Client: A phenylalanine stands out on a strand at this site on dynein light chain from Dothideomycetidae, and I want to understand what a minibinder needs around it.

The target is: MAELEKDIKEKLEPQVKSVDMSEDMQQEAIEVAQEAMDKYNIEKEIAHHIKRTFDERKGATWHCIVGRNFGSFVTHETKHFIYFYLGHCAILLFKTQ

The starting binder is: MKVEIEFHYSPDSDDYEEMVENALILMADVAKSHPGAKFSIEDDNGDRYDFTAEEIAELAKLQ

Co-folded model of the target and the binder:
Amino acid sequence: MAELEKDIKEKLEPQVKSVDMSEDMQQEAIEVAQEAMDKYNIEKEIAHHIKRTFDERKGATWHCIVGRNFGSFVTHETKHFIYFYLGHCAILLFKTQ
Amino acid sequence: MKVEIEFHYSPDSDDYEEMVENALILMADVAKSHPGAKFSIEDDNGDRYDFTAEEIAELAKLQ
Repeated sequence: MAELEKDIKEKLEPQVKSVDMSEDMQQEAIEVAQEAMDKYNIEKEIAHHIKRTFDERKGATWHCIVGRNFGSFVTHETKHFIYFYLGHCAILLFKTQ
Repeated sequence: MKVEIEFHYSPDSDDYEEMVENALILMADVAKSHPGAKFSIEDDNGDRYDFTAEEIAELAKLQ
């Protein structure tokens, strides 16, 4: 069990539950999240990595939370949000402003 | 712009307090720029608690 990092470090198949962003940006969010999960084990650190990366690449301000089983998110008139699972982690990423 | 954020999680999980804290931090950040936003927390028992942006800001001060 302790040496089964392989399941965490292998790229998990994403399960996109809700998205309103370009296809290219959706793929980038998934890849950045996979990278973050390879690098960090703590959900807060994973979320911070994703947010910081998107702030740098796409402009402020992005918000990200990583956790298990949380509700759907709906923003009227925004074109920058994604909610998806990687393994046991639910990931919400969206831009305001 | 309407912003609506819901969280659903188990109150019995080992990370329940951490998850709630992280959700409140994110909600507080959103509330600063979107005072009309609506926020809710729902647990596995189906109990639902709704918050305004002002209420979330007050809760975040207590953390």

Consultant: The interfaces are computer models, and every effect on binding is predicted from them, not measured. The starting binder has no reliable placement on the target, so its residues have no contacts to describe. Each trial swaps binder residues in the current lead, the best design so far.

Client: The first trial is E4→H in the first strand and L26→R in the first helix. Is it expected to keep, gain or lose binding?

Consultant: Likely to lose binding. The placement stays uncertain, so no contact explains why.

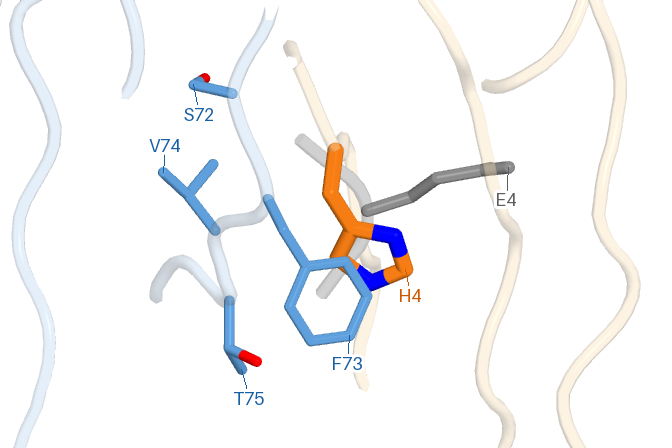
E4→H near target S72, F73, V74 and T75, with the old side chain gray, the new one orange and target residues blue. Each close-up shows one of several predicted models, with close polar atoms joined by dashes; the discussion ignores those that don't recur across predictions.

Client: What would you expect from N22→H and D29→H, both in the first helix?

Consultant: Expect weaker binding, likely. With two histidines replacing an amide and an acid, the binder still has no dependable position.

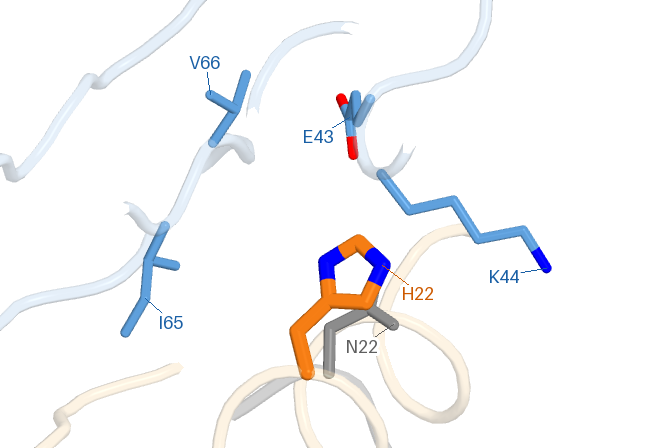
N22→H with target E43, K44, I65 and V66.

Client: With F7→Q in the strand and N22→E in the helix, does binding match, exceed or fall short of the current lead's?

Consultant: It is predicted to fall short. The binder gives up an aromatic ring and gains a charge, but the model is too uncertain to blame either.

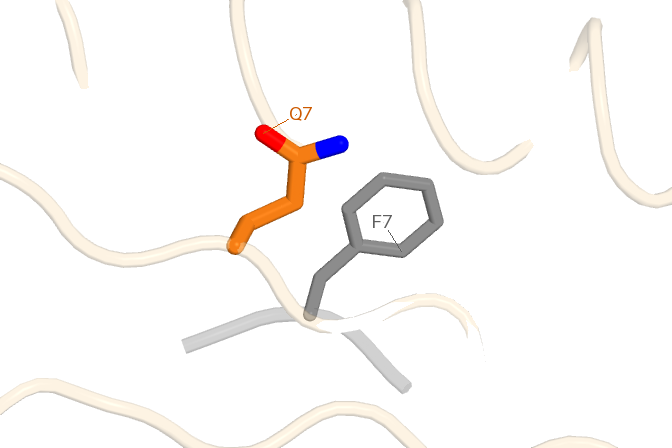
F7→Q, with the old binder laid onto the new pose and no target residue near enough to draw.

Client: Do the loop swaps K2→Q and H34→Y improve binding, or are they a liability?

Consultant: A predicted liability. Again there is no trustworthy interface to interpret.

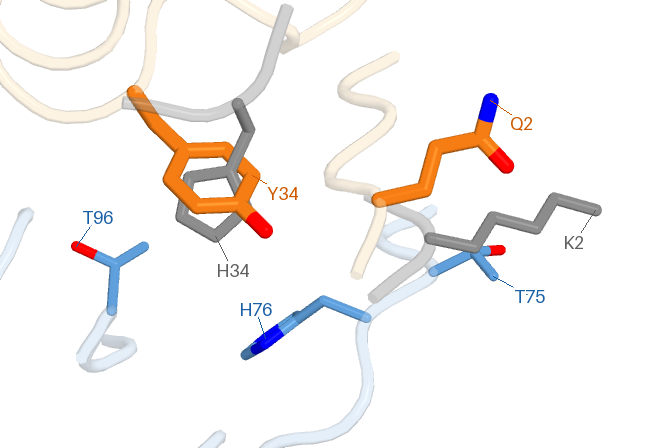
K2→Q and H34→Y with target T75, H76 and T96.

Client: Could L26→K and D29→M in the helix weaken the interaction?

Consultant: Yes, they likely weaken it. One greasy position becomes charged and one charged position greasy, and the docking remains unresolved.

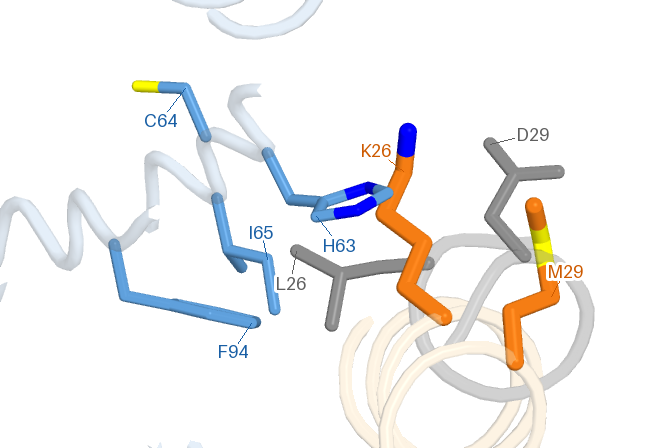
L26→K and D29→M with target H63, C64, I65 and F94.

Client: What is the net effect of H8→E in the strand with L26→Y?

Consultant: A net loss in predicted binding, still without a settled placement, so the starting design remains the current lead. All three variants replacing binder L26 fare worse, which hints that leucine suits it, though each carries a second swap.

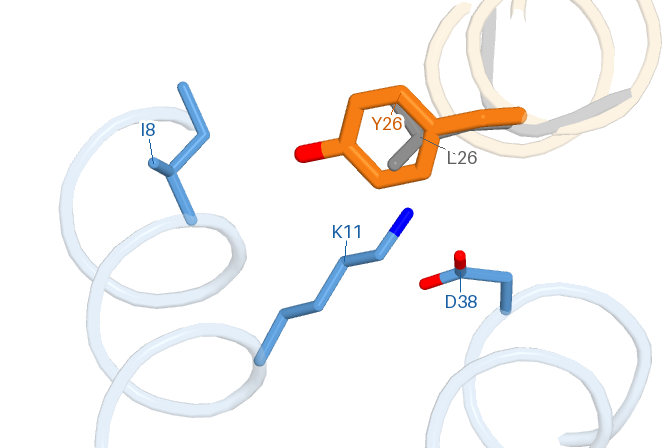
L26→Y with target I8, K11 and D38, the old binder laid onto the new pose.

Client: Next come D15→Y in a loop and M19→L in the helix. Should this variant keep, gain or lose binding?

Consultant: Likely to gain binding, and both swaps carry forward. The binder now has a credible placement. Its Y15 lies against target R68 and hydrogen bonds to that residue's backbone, while its L19 rests on target I65 and F70. Leucine plausibly suits that greasy patch, and tyrosine offers a broad ring, but their contributions cannot be separated.

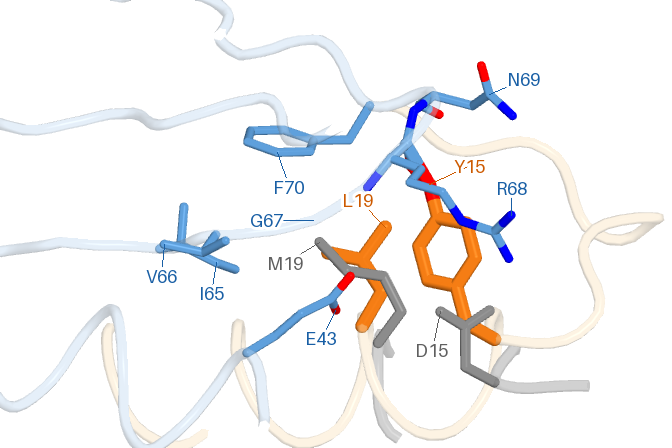
M19→L and D15→Y with target E43, I65, R68, F70 and neighbors.

Client: Binder H8 touches target G71 and shares a backbone hydrogen bond with it, and binder Y15 meets target R68. What would you expect from H8→R with Y15→D?

Consultant: Expect weaker binding, probably. Binder R8 keeps the same contacts and binder H34 picks up target T96, but the restored aspartate loses target R68 and sits near target E43. The lost contact and repulsion between the acids may explain the drop.

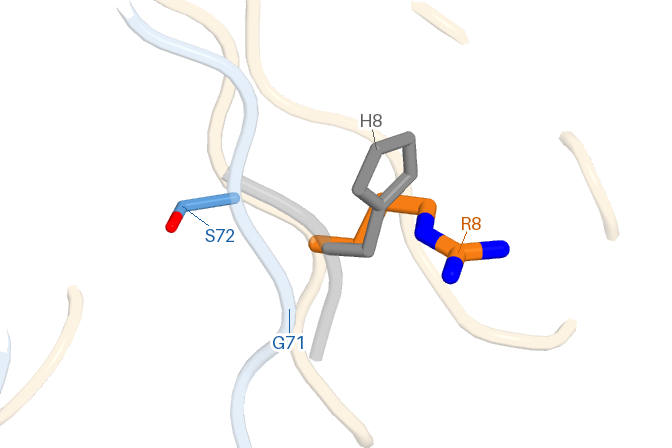
H8→R with target G71 and S72.

Client: Binder E4 and H8 pair through their backbones with target T75 and G71, respectively. Does E4→K with H8→N match, exceed or fall short of the current lead?

Consultant: Its predicted binding falls far short, and the placement becomes unreliable. Backbone bonds need no particular side chain, so the old contacts do not explain this. The charge reversal or asparagine's low preference for strands might contribute.

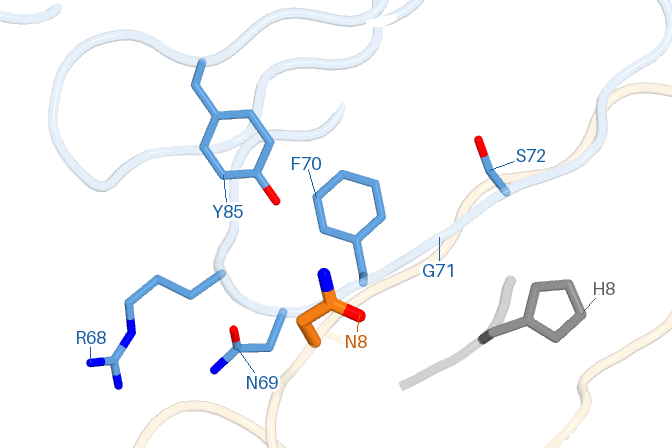
H8→N laid onto the earlier design's pose, with target R68 through S72 and Y85.

Client: Binder F7 nestles among target I65, F70, S72 and L92, and its neighbor pairs with target G71. Do F7→S and H8→T improve binding, or are they a liability?

Consultant: A severe liability in the prediction, leaving no dependable interface. Serine is probably too small and polar to replace the ring, although the threonine may share the blame.

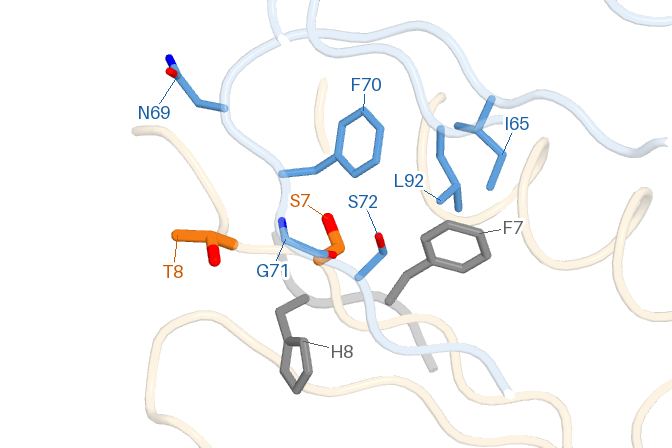
F7→S and H8→T with target I65, N69 through S72, and L92.

Client: Binder I5 contacts target V74 and F94, and binder L19 contacts target I65 and F70. Could I5→F and L19→I weaken the interaction?

Consultant: Yes, they likely weaken it greatly, and the model no longer places the binder with confidence. Both positions stay hydrophobic, so shape may matter. Phenylalanine could crowd its site, and isoleucine, branching near the backbone, suits helices less than leucine.

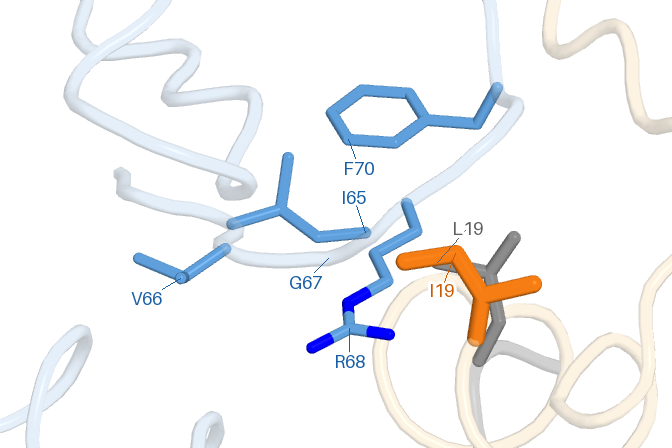
L19→I with target I65 through R68 and F70.

Client: Binder E6 pairs with the backbone of target F73, while binder S10, in a loop, only grazes target N69. What is the net effect of E6→H and S10→K?

Consultant: A large net gain in predicted binding, making this the current lead. Binder H6 keeps the backbone bond and also leans on target F73. Binder K10 settles against target N69 and forms a backbone hydrogen bond with it. The strand pairing now runs further, a plausible reason, though neither swap is tested alone.

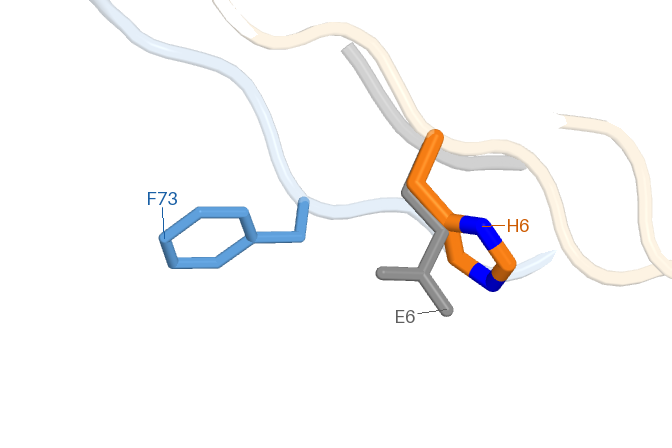
E6→H with target F73.

Client: Binder K2 hydrogen bonds through its backbone to target T75, and binder D29 forms a salt bridge with target K51. Should K2→T with D29→E keep, gain or lose binding?

Consultant: Likely to lose binding. Threonine preserves the backbone bond, but glutamate trades the salt bridge for a hydrogen bond to target H63. Its extra carbon may carry the charge out of position.

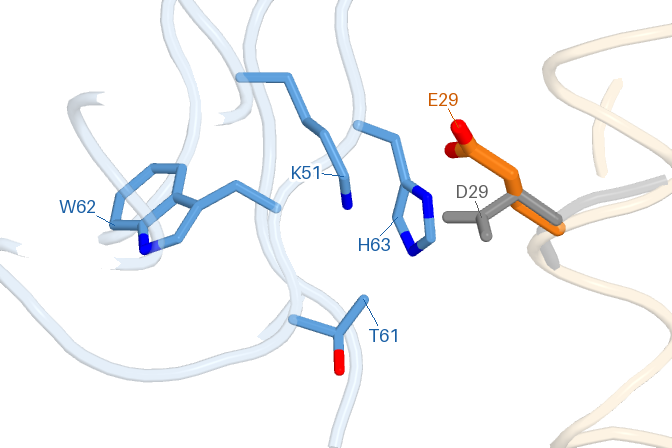
D29→E with target K51, T61, W62 and H63.

Client: Binder V3 touches target T75, and binder F7 sits among target I65, F70, S72 and L92. What would you expect from V3→N and F7→H?

Consultant: Expect much weaker binding, with no reliable docking. Both swaps make nonpolar contacts polar. Histidine keeps a ring, but probably a poor one for such greasy surroundings.

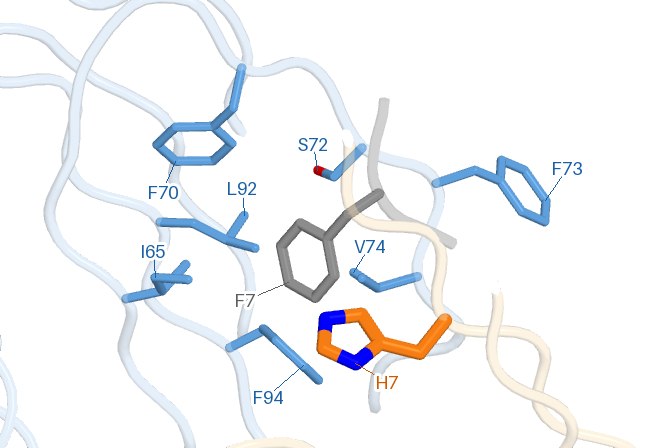
F7→H laid onto the earlier design's pose, with target I65, F70, S72, L92 and neighbors.

Client: Binder M1 touches target T75, H76, T96 and Q97, and binder H8 pairs with target G71. Does M1→G with H8→Y match, exceed or fall short of the current lead?

Consultant: It exceeds it in predicted binding, and both swaps stay. Binder Y8 keeps the backbone bond and covers target S72 as well as G71. Binder K10 now reaches target G71, and binder Y16 hydrogen bonds to the backbone of target R68. The glycine makes no lasting contact and binder K2 loses its bond to target T75, so the gains apparently outweigh a looser chain end.

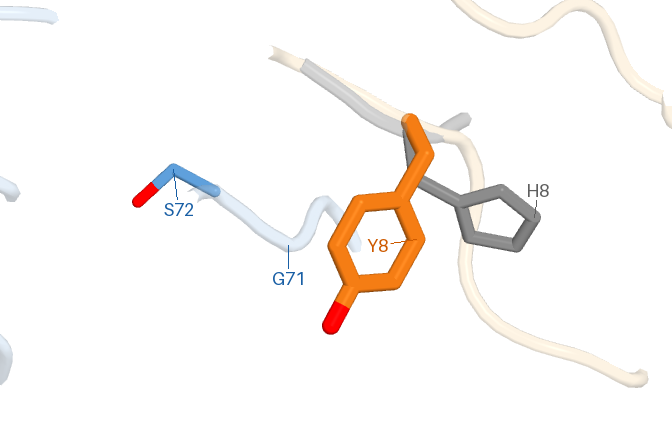
H8→Y with target G71 and S72.

Client: Binder H6 pairs with target F73, while binder E55, in the second helix, has no consistent target contact. Do H6→E and E55→D improve binding, or are they a liability?

Consultant: A major predicted liability. The backbone bond survives, but binder K10 leaves target F70 and G71, and binder Y16 loses its bond to target R68. New contacts from binder Y15 to target G67 and R68, and binder H34 to target T96, seem not to compensate. Position 6 is the likelier cause, though aspartate could also unsettle the helix.

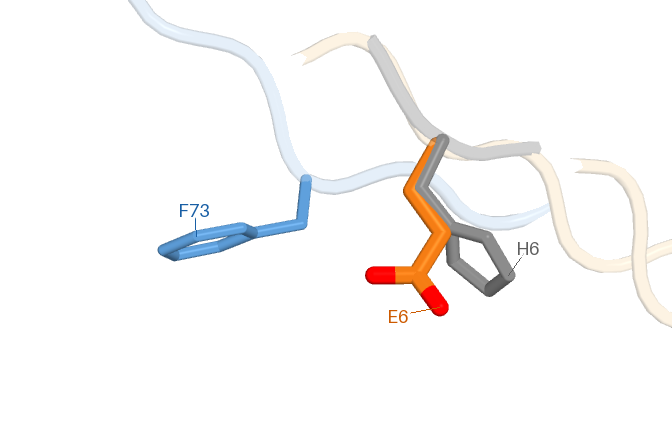
H6→E with target F73.

Client: Binder K10 pairs with target N69 and touches target F70 and G71. Could K10→S, together with H6→E opposite target F73, weaken the interaction?

Consultant: Yes, it likely does. Both backbone bonds persist, with glutamate against target F73 and serine against target N69, so pairing alone cannot explain the advantage of histidine and lysine. Serine misses target F70 and G71, and binder Y15 replaces Y16 against target R68 without the hydrogen bond. Those losses may be the cost.

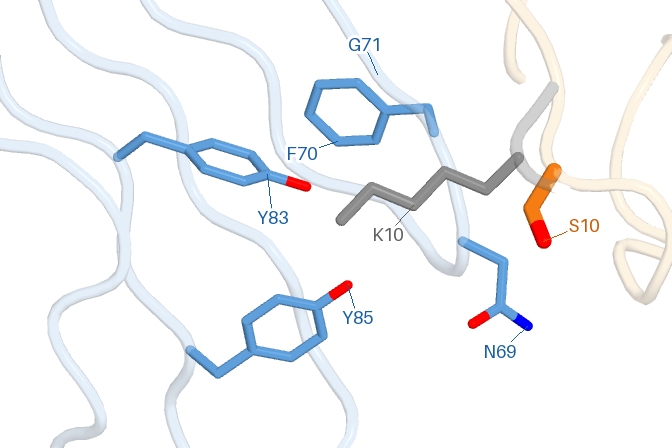
K10→S with target N69, F70, G71, Y83 and Y85.

Client: What is the net effect of H6→E, opposite target F73, with D29→S at the salt bridge to target K51?

Consultant: A large net loss in computed binding. Glutamate still pairs with and touches target F73, but serine only brushes target K51 and H63. Binder K10 and Y16 lose the same contacts as in the E55→D trial, while binder Y15 gains target G67 and R68. The missing salt bridge probably contributes.

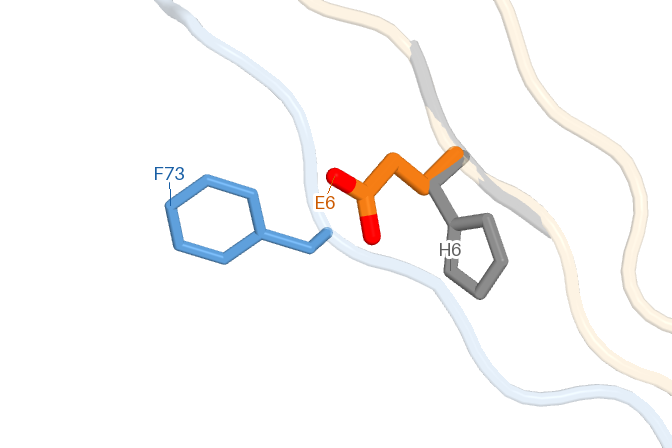
H6→E beside target F73.

Client: Now H6→E, opposite target F73, comes with F7→I, replacing the ring among target I65, F70, S72 and L92. Should it keep, gain or lose binding?

Consultant: Likely to keep it, roughly, so the current lead stands. Glutamate pairs with and touches target F73, isoleucine reaches only target I65, and binder N22 loses its contact there. The contacts do not explain why predicted binding holds. It suggests that another hydrophobic residue can serve at position 7, and that glutamate at 6 is not always costly.

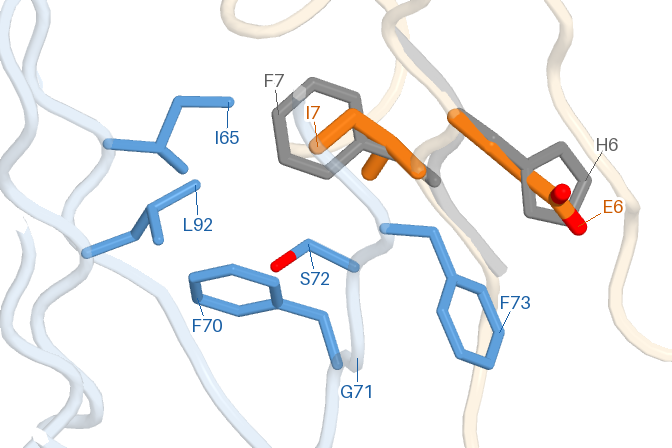
F7→I and H6→E with target I65, F70 through F73, and L92.

Client: Which design is best overall?

Consultant: The one carrying M1→G, E6→H, H8→Y, S10→K, D15→Y and M19→L. It has a confidently modelled interface and is predicted to bind far better than the start.

Its sequence is: GKVEIHFYYKPDSDYYEELVENALILMADVAKSHPGAKFSIEDDNGDRYDFTAEEIAELAKLQ

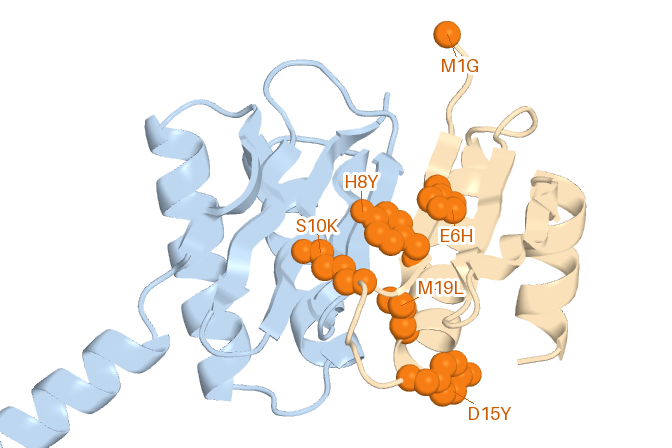
The final complex, with the target pale blue, the binder pale orange and side chains that differ from the start as orange spheres.

Client: What does this target want from a binder?

Consultant: The predictions favor strand pairing, with backbone bonds from binder positions 4, 6, 8 and 10 to target T75, F73, G71 and N69. The best design uses glutamate, histidine, tyrosine and lysine there, though swaps always come in pairs, so individual preferences are inferences. Between them belong hydrophobic side chains: binder I5 against target V74 and F94, and binder F7 against target I65, F70 and L92.

From the helix, they favor leucine at 19 against target F70, leucine at 26 against target H63, C64, I65 and F94, and a short acid at 29 for target K51. In the loop, they favor a tyrosine against target R68, a role that binder Y16 fills in the best design.

They argue against polar residues at binder positions 3 and 7, extra bulk at 5 combined with isoleucine at 19, lysine at 4 combined with asparagine at 8, an acid at 15 near target E43, and swaps at 29 that give up the salt bridge.